Changing a nanobody against an XRE family transcriptional regulator

The target, an XRE family transcriptional regulator from Alphaproteobacteria: MGLAVIFGRNVRKRRVSKGITLEALAHDVGLSYSYVGELERGRRNPTLKVIEQIARALEVDALALLQAEVSQSQ

The starting nanobody: QLQLVESGGGLVQAGGSMRLSCAASGFSSNTPMGWHRQAPGKQRELVAKIFGGSPRYDDSVKGRFTISRDNTKNTVYLQMNSLKVEDTAVYYCAAYVDTDIMQKPYWGQGTQVTVSS

A model of the two together, with the target as the first chain:
């Protein structure tokens, strides 16, 4: 599984768990709605700066968003 | 036609209040909007922004300024209370427009706010 897919899945999981809409996250970090949507689906290759901005907005360590979670929800 | 028209600026004494308005045309009610300010010799800085009824504020204005939006008039307001001399600046309305990757500001013309002691 590619790193972009891992990151996108972790971003979506964390965002949903915090009750944040896709539009609200996008606005908070200054990114377009469609870009963040594609990013969550693993269809974009974000820069390190984008990863850090999203991690900050989601109040989580950026490295945690890059880890595969083997035992999560299947 | 995309247009942001600011109004409400002027001269006010410290401790006073002032309300700025920004009438937006050509932007949807989903477009995030905000206010920035630029004091002489300083960089333009975020003051407040609003999306979906959810406001966010710079720490320097929390508790004193309130941003609000009237979607029926497509107008964003900035209520400024307990004004300080340090709030003196040109205030710019912004609409944050999506590009491929980024949201970028589309700026109004600016309105001067001067706070005298």

The site spans the target's helical Glu23, Ala24, His27 and Asp28, its Gly30–Ser32 loop, and Tyr33–Tyr35 in the next helix. All three of the binder's CDR loops meet target His27, and CDR3 also runs along the target loop. Changes always concern the binder, and numbering is sequential along each chain, without an antibody scheme. Nothing here is measured: structures and binding effects alike are computed.

1. Q: Ser54 has no stable contact, Asp98 rests on target Ser32 and hydrogen-bonds to target Tyr33's backbone, and Asp100 has a backbone hydrogen bond to target Ser32 and a salt bridge to target Arg44. What do p.Ser54Thr, p.Asp98Pro and p.Asp100Gly do? A: Computed binding goes down sharply from the start, and the binder cannot be reliably placed. Losing both aspartates may unsettle CDR3.

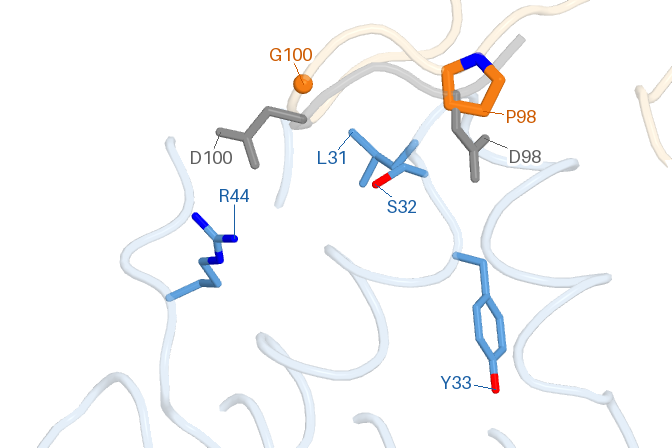
Changes p.Asp100Gly and p.Asp98Pro near target Ser32, Tyr33 and Arg44, with old side chains gray, new ones orange and target residues blue. The close-ups each come from a single predicted structure, whose polar contacts are dashed; a bond that most other predictions lack is treated as absent in the text.

2. Q: Tyr96 lies against target His27, Lys49 grazes target His27 and Asp28, and Thr99 grazes target Ser32. What follows from p.Lys49Thr, p.Tyr96Ala and p.Thr99Ala? A: Predicted affinity decreases greatly. No dependable structure emerges, but the smaller side chains may leave the histidine poorly enclosed.

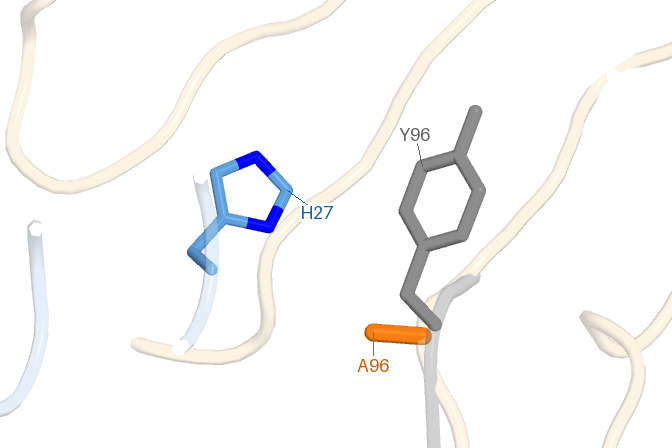
Change p.Tyr96Ala beside target His27, overlaid on the earlier pose.

3. Q: Ser54 has no steady partner, so what does p.Ser54Trp do? A: It is predicted to weaken binding. The binder's position becomes uncertain, and contacts offer no explanation.

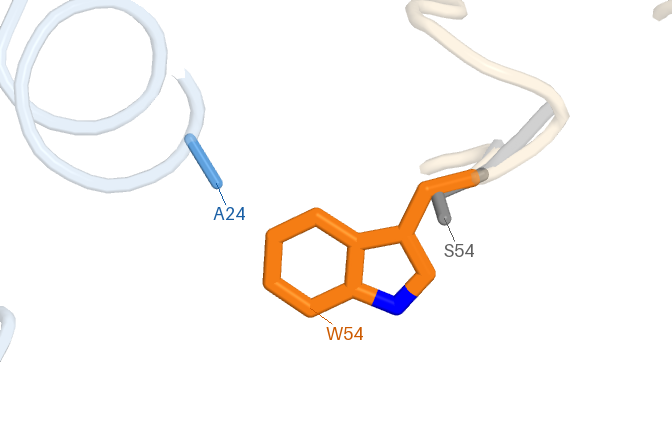
Change p.Ser54Trp near target Ala24, overlaid on the earlier pose.

4. Q: Gln103 hydrogen-bonds to target His27, pairs backbones with target Gly30 and leans on target Leu31. Thr99 and Asp100 meet target Ser32, the latter also target Arg44. How do p.Thr99Gly, p.Asp100Gly and p.Gln103Met fare? A: The variant underperforms in silico, with no clear binding mode. Methionine lacks glutamine's amide, and adjacent glycines may loosen the loop.

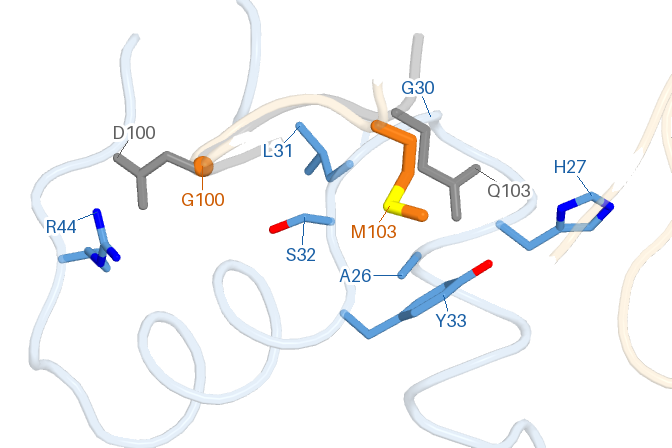
Changes p.Gln103Met and p.Asp100Gly with target His27, Gly30, Ser32 and Arg44.

5. Q: What if p.Tyr96Asn alone replaces the ring lying against target His27? A: This is predicted to be strongly deleterious. The complex is poorly defined, and a short amide probably cannot cover the histidine as an aromatic ring does.

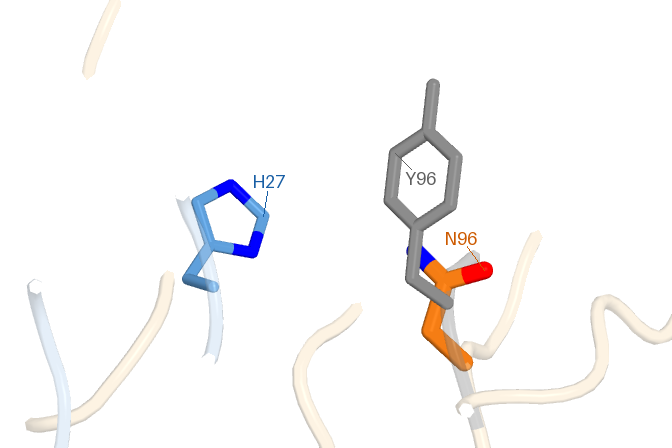
Change p.Tyr96Asn beside target His27.

6. Q: Phe51 covers target Glu23, Ala24 and His27, while Asp100 engages target Ser32 and Arg44. What about p.Phe51Tyr with p.Asp100Asn? A: Computed binding goes down steeply, leaving no trustworthy arrangement. The added hydroxyl may crowd the helix, or the lost charge may matter.

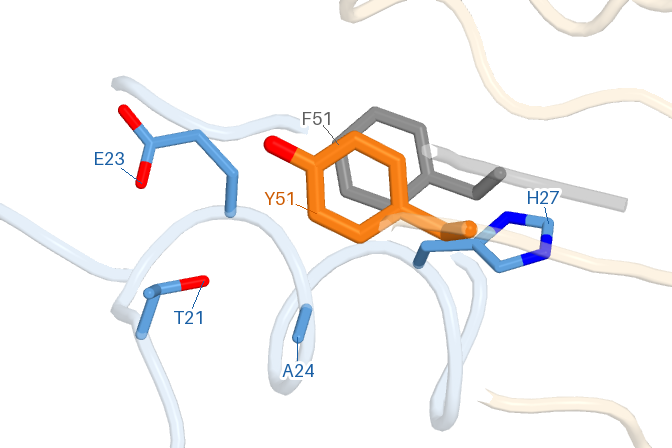
Change p.Phe51Tyr with target Glu23, Ala24 and His27.

7. Q: Phe51 and Gln103 both contact target His27, and Asp100 pairs with target Arg44. What comes of p.Phe51Leu, p.Asp100Pro and p.Gln103Ile? A: Together they are predicted to weaken binding greatly. New contacts cannot be assigned, though losing glutamine's side-chain hydrogen bond is a plausible cost.

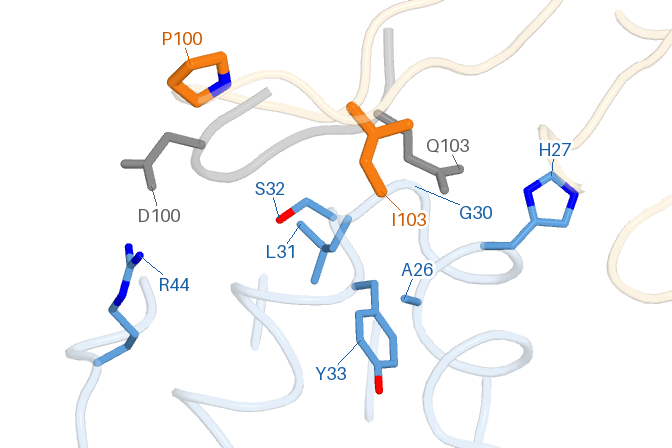
Changes p.Gln103Ile and p.Asp100Pro near target His27, Gly30, Ser32 and Arg44, overlaid on the earlier pose.

8. Q: Lys49 only brushes target His27 and Asp28. How does p.Lys49Leu compare? A: Predicted affinity decreases, and the placement is doubtful. A flexible, positive side chain may suit this acidic neighbourhood better than a branched hydrocarbon.

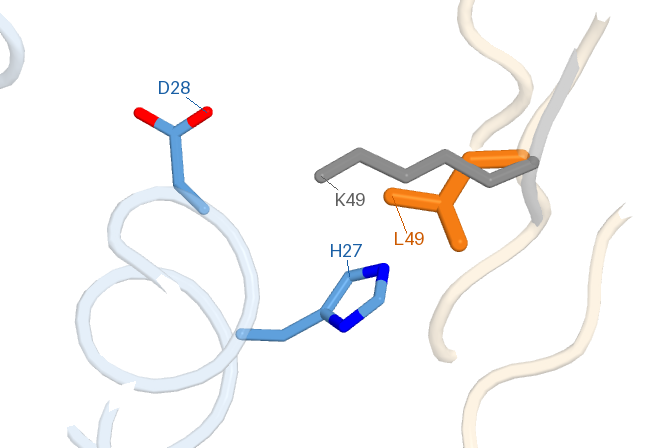
Change p.Lys49Leu near target His27 and Asp28, overlaid on the earlier pose.

9. Q: Arg56 forms a salt bridge with target Asp28. Thr99 skims target Ser32, while Ile101 pairs backbones with that serine and rests on target Tyr35. What do p.Arg56Trp, p.Thr99Leu and p.Ile101Met bring? A: The design underperforms badly in silico and finds no settled position. Removing the salt bridge is one possible cause among several.

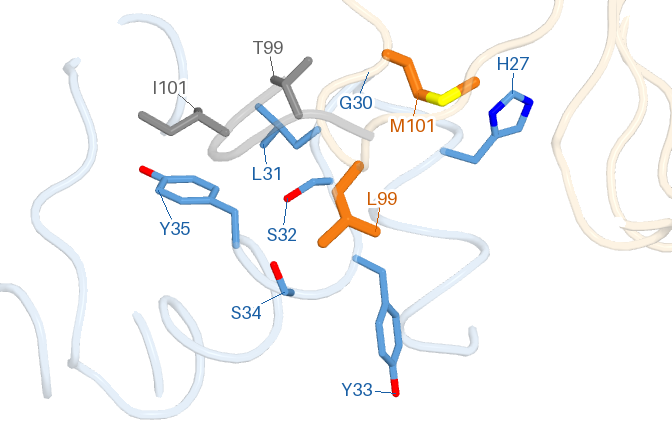
Changes p.Thr99Leu and p.Ile101Met near target Ser32 and Tyr35, overlaid on the earlier pose.

10. Q: With Phe51 against target Glu23, Ala24 and His27, and Thr99 just reaching target Ser32, what do p.Phe51Ala and p.Thr99Arg do? A: Computed binding goes far down. The geometry is unresolved, but alanine may leave a gap, or arginine may be hard to accommodate.

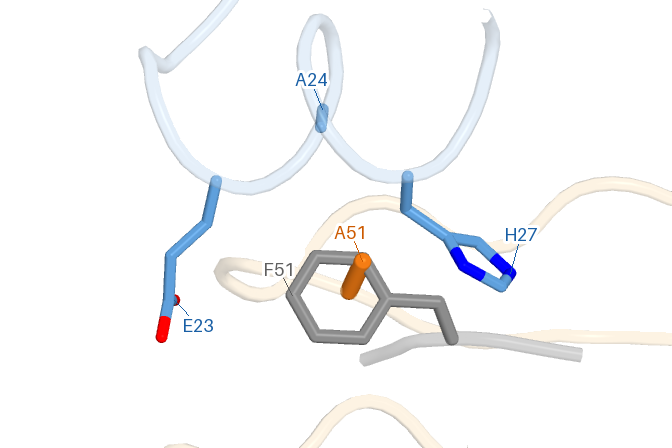
Change p.Phe51Ala with target Glu23, Ala24 and His27.

11. Q: At that same patch of target Glu23, Ala24 and His27, what does p.Phe51Leu do alone? A: Predicted affinity increases, and this becomes the running best. Leu51 sits against target Ala24 and His27. A somewhat smaller hydrophobic side chain seems to fit the helix better, which suggests that trial 7's loss involves its other changes.

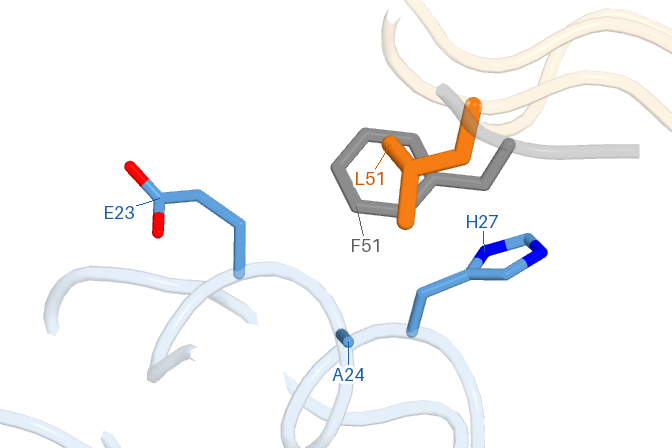
Change p.Phe51Leu with target Glu23, Ala24 and His27.

12. Q: Arg56 pairs with target Asp28, Asp98 meets target Ser32 and Tyr33, and Gln103 contacts target His27, Gly30 and Leu31. With Leu51 retained, how do p.Arg56Tyr, p.Asp98Met and p.Gln103Ser fare? A: They are predicted to be highly deleterious. No reliable complex results, perhaps because several polar anchors are disturbed at once.

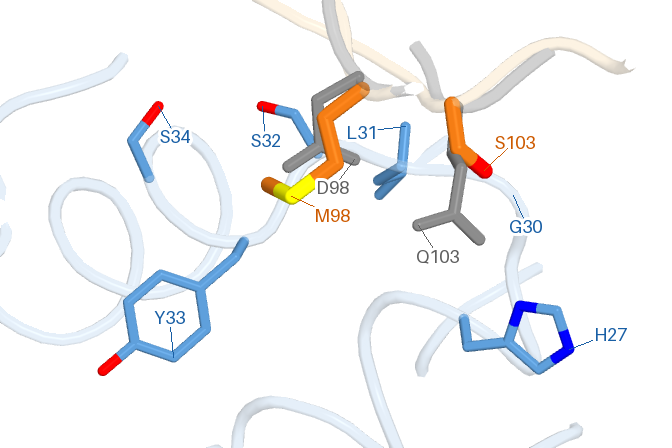
Changes p.Asp98Met and p.Gln103Ser near target His27, Gly30, Ser32 and Tyr33, overlaid on the earlier pose.

13. Q: Lys49 now lies against target His27, and Arg56 still bridges to target Asp28. What follows from p.Lys49Val and p.Arg56Glu? A: Predicted affinity decreases sharply, with no definite placement. Glutamate probably repels the target aspartate, although valine may contribute too.

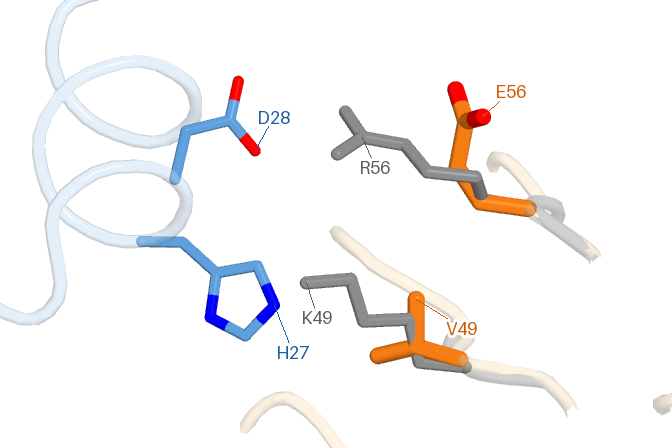
Changes p.Arg56Glu and p.Lys49Val near target His27 and Asp28, overlaid on the earlier pose.

14. Q: Ser54 still lacks a stable partner. What does p.Ser54Trp do alongside Leu51? A: Computed binding goes down. Trp54 merely grazes target Gly19, so its large ring presumably buries too little surface to help.

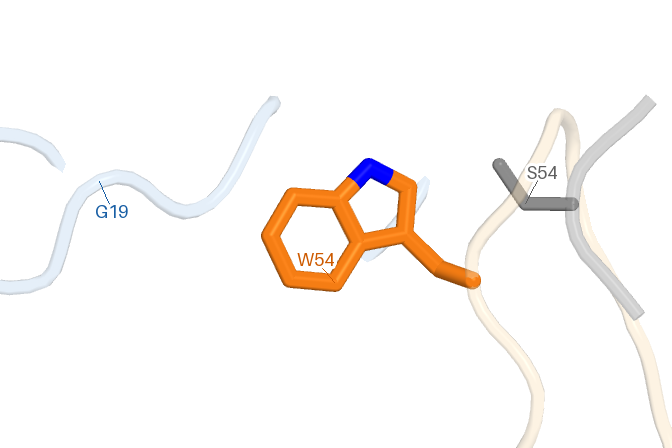
Change p.Ser54Trp near target Gly19.

15. Q: Neither Ser54 nor Pro55 holds a lasting contact, and Thr99 brushes target Ser32. What about p.Ser54Trp, p.Pro55Thr and p.Thr99Gly together? A: The variant outperforms the running best in silico, and all three changes carry forward. Trp54 now lies across target Ala24, His27 and Asp28, while Thr55 has no steady contact and Gly99 only skims target Ser32. Binder Met33 gains a backbone hydrogen bond to target His27, and Lys49 bonds to the backbones of target His27 and Asp28. Replacing the rigid proline may let the tryptophan reach the helix, though an effect of Gly99 cannot be excluded.

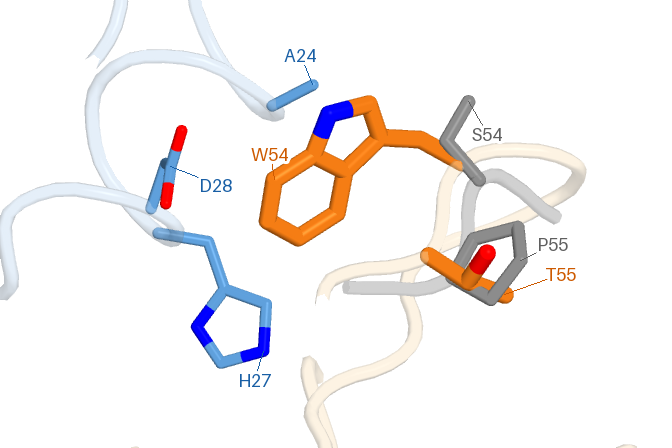
Changes p.Ser54Trp and p.Pro55Thr with target Ala24, His27 and Asp28, the old binder overlaid on the new pose.

16. Q: Trp54 covers target Ala24, His27 and Asp28. Asp100, now without its salt bridge, keeps a backbone bond to target Ser32, and Met102 lightly touches the target loop. What do p.Trp54Tyr, p.Asp100Pro and p.Met102Ile do? A: They are predicted to weaken binding. Tyr54 adds a hydrogen bond to target Asp28 but loses target His27, while Pro100 and Ile102 keep their predecessors' contacts. Backbone bonds from binder Met33 and Ile50 to target His27 vanish, as does Lys49's bond to target Asp28. The smaller ring may seat the histidine less well.

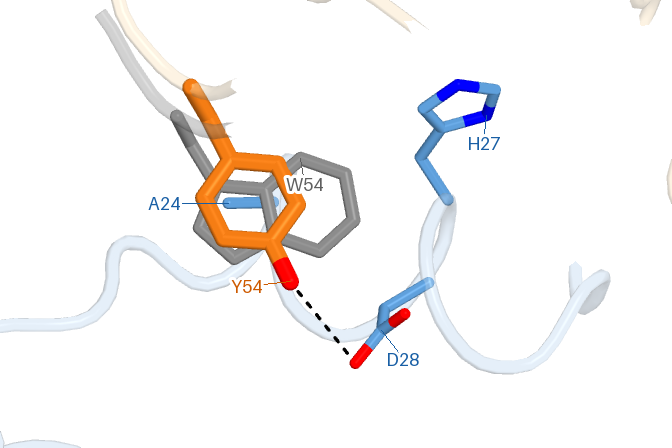
Change p.Trp54Tyr with target Ala24, His27 and Asp28.

17. Q: Asp100 bonds through its backbone to target Ser32, and Lys104 has no regular partner. How do p.Asp100Pro and p.Lys104Ile compare? A: Computed binding goes up, and both changes join the running best. Pro100 keeps the backbone bond and Ile104 finds no steady partner, so contacts do not explain the gain. Proline may stiffen CDR3, but neither change is tested alone.

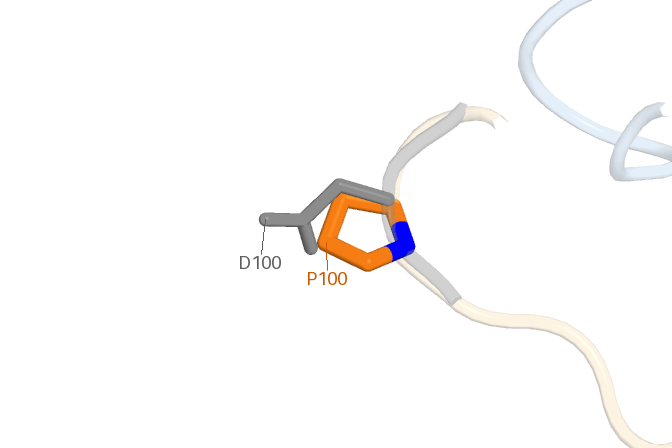
Change p.Asp100Pro, with no target residue near enough to draw.

The overall best carries p.Phe51Leu, p.Ser54Trp, p.Pro55Thr, p.Thr99Gly, p.Asp100Pro and p.Lys104Ile. Its predicted affinity is far above the start's, though the modelled interface is only moderately certain.

Its sequence: QLQLVESGGGLVQAGGSMRLSCAASGFSSNTPMGWHRQAPGKQRELVAKILGGWTRYDDSVKGRFTISRDNTKNTVYLQMNSLKVEDTAVYYCAAYVDGPIMQIPYWGQGTQVTVSS

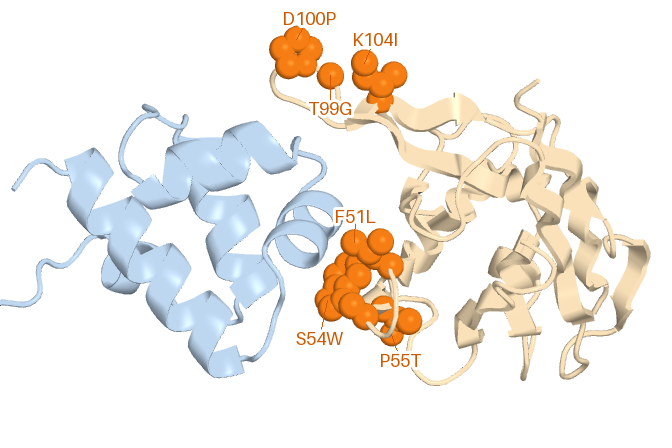
The final complex, with the target pale blue, the binder pale orange and side chains that differ from the start as orange spheres.

What does this target want from a binder? The predictions favor enclosing target His27 with binder Pro32, Lys49, Leu51, Trp54 and Tyr96, with hydrogen bonds from Gln103 and the backbones of Met33 and Ile50. They prefer a medium hydrophobic side chain at 51, an aromatic ring at 96, and positive charges at 49 and 56 near target Asp28. Tryptophan at 54 is favored only in the company of Thr55 and Gly99. In CDR3, they retain Asp98 against target Ser32 and Tyr33, Ile101 against target Tyr35, and backbone bonds to target Gly30 and Ser32, while position 100 need not stay acidic in the final setting.

The predictions argue against a small amide at 96, leucine at 49 and tryptophan added alone at 54. Replacing Arg56, Asp98 or Gln103, or putting alanine or tyrosine at 51, is also disfavored, though that evidence comes only from combined changes.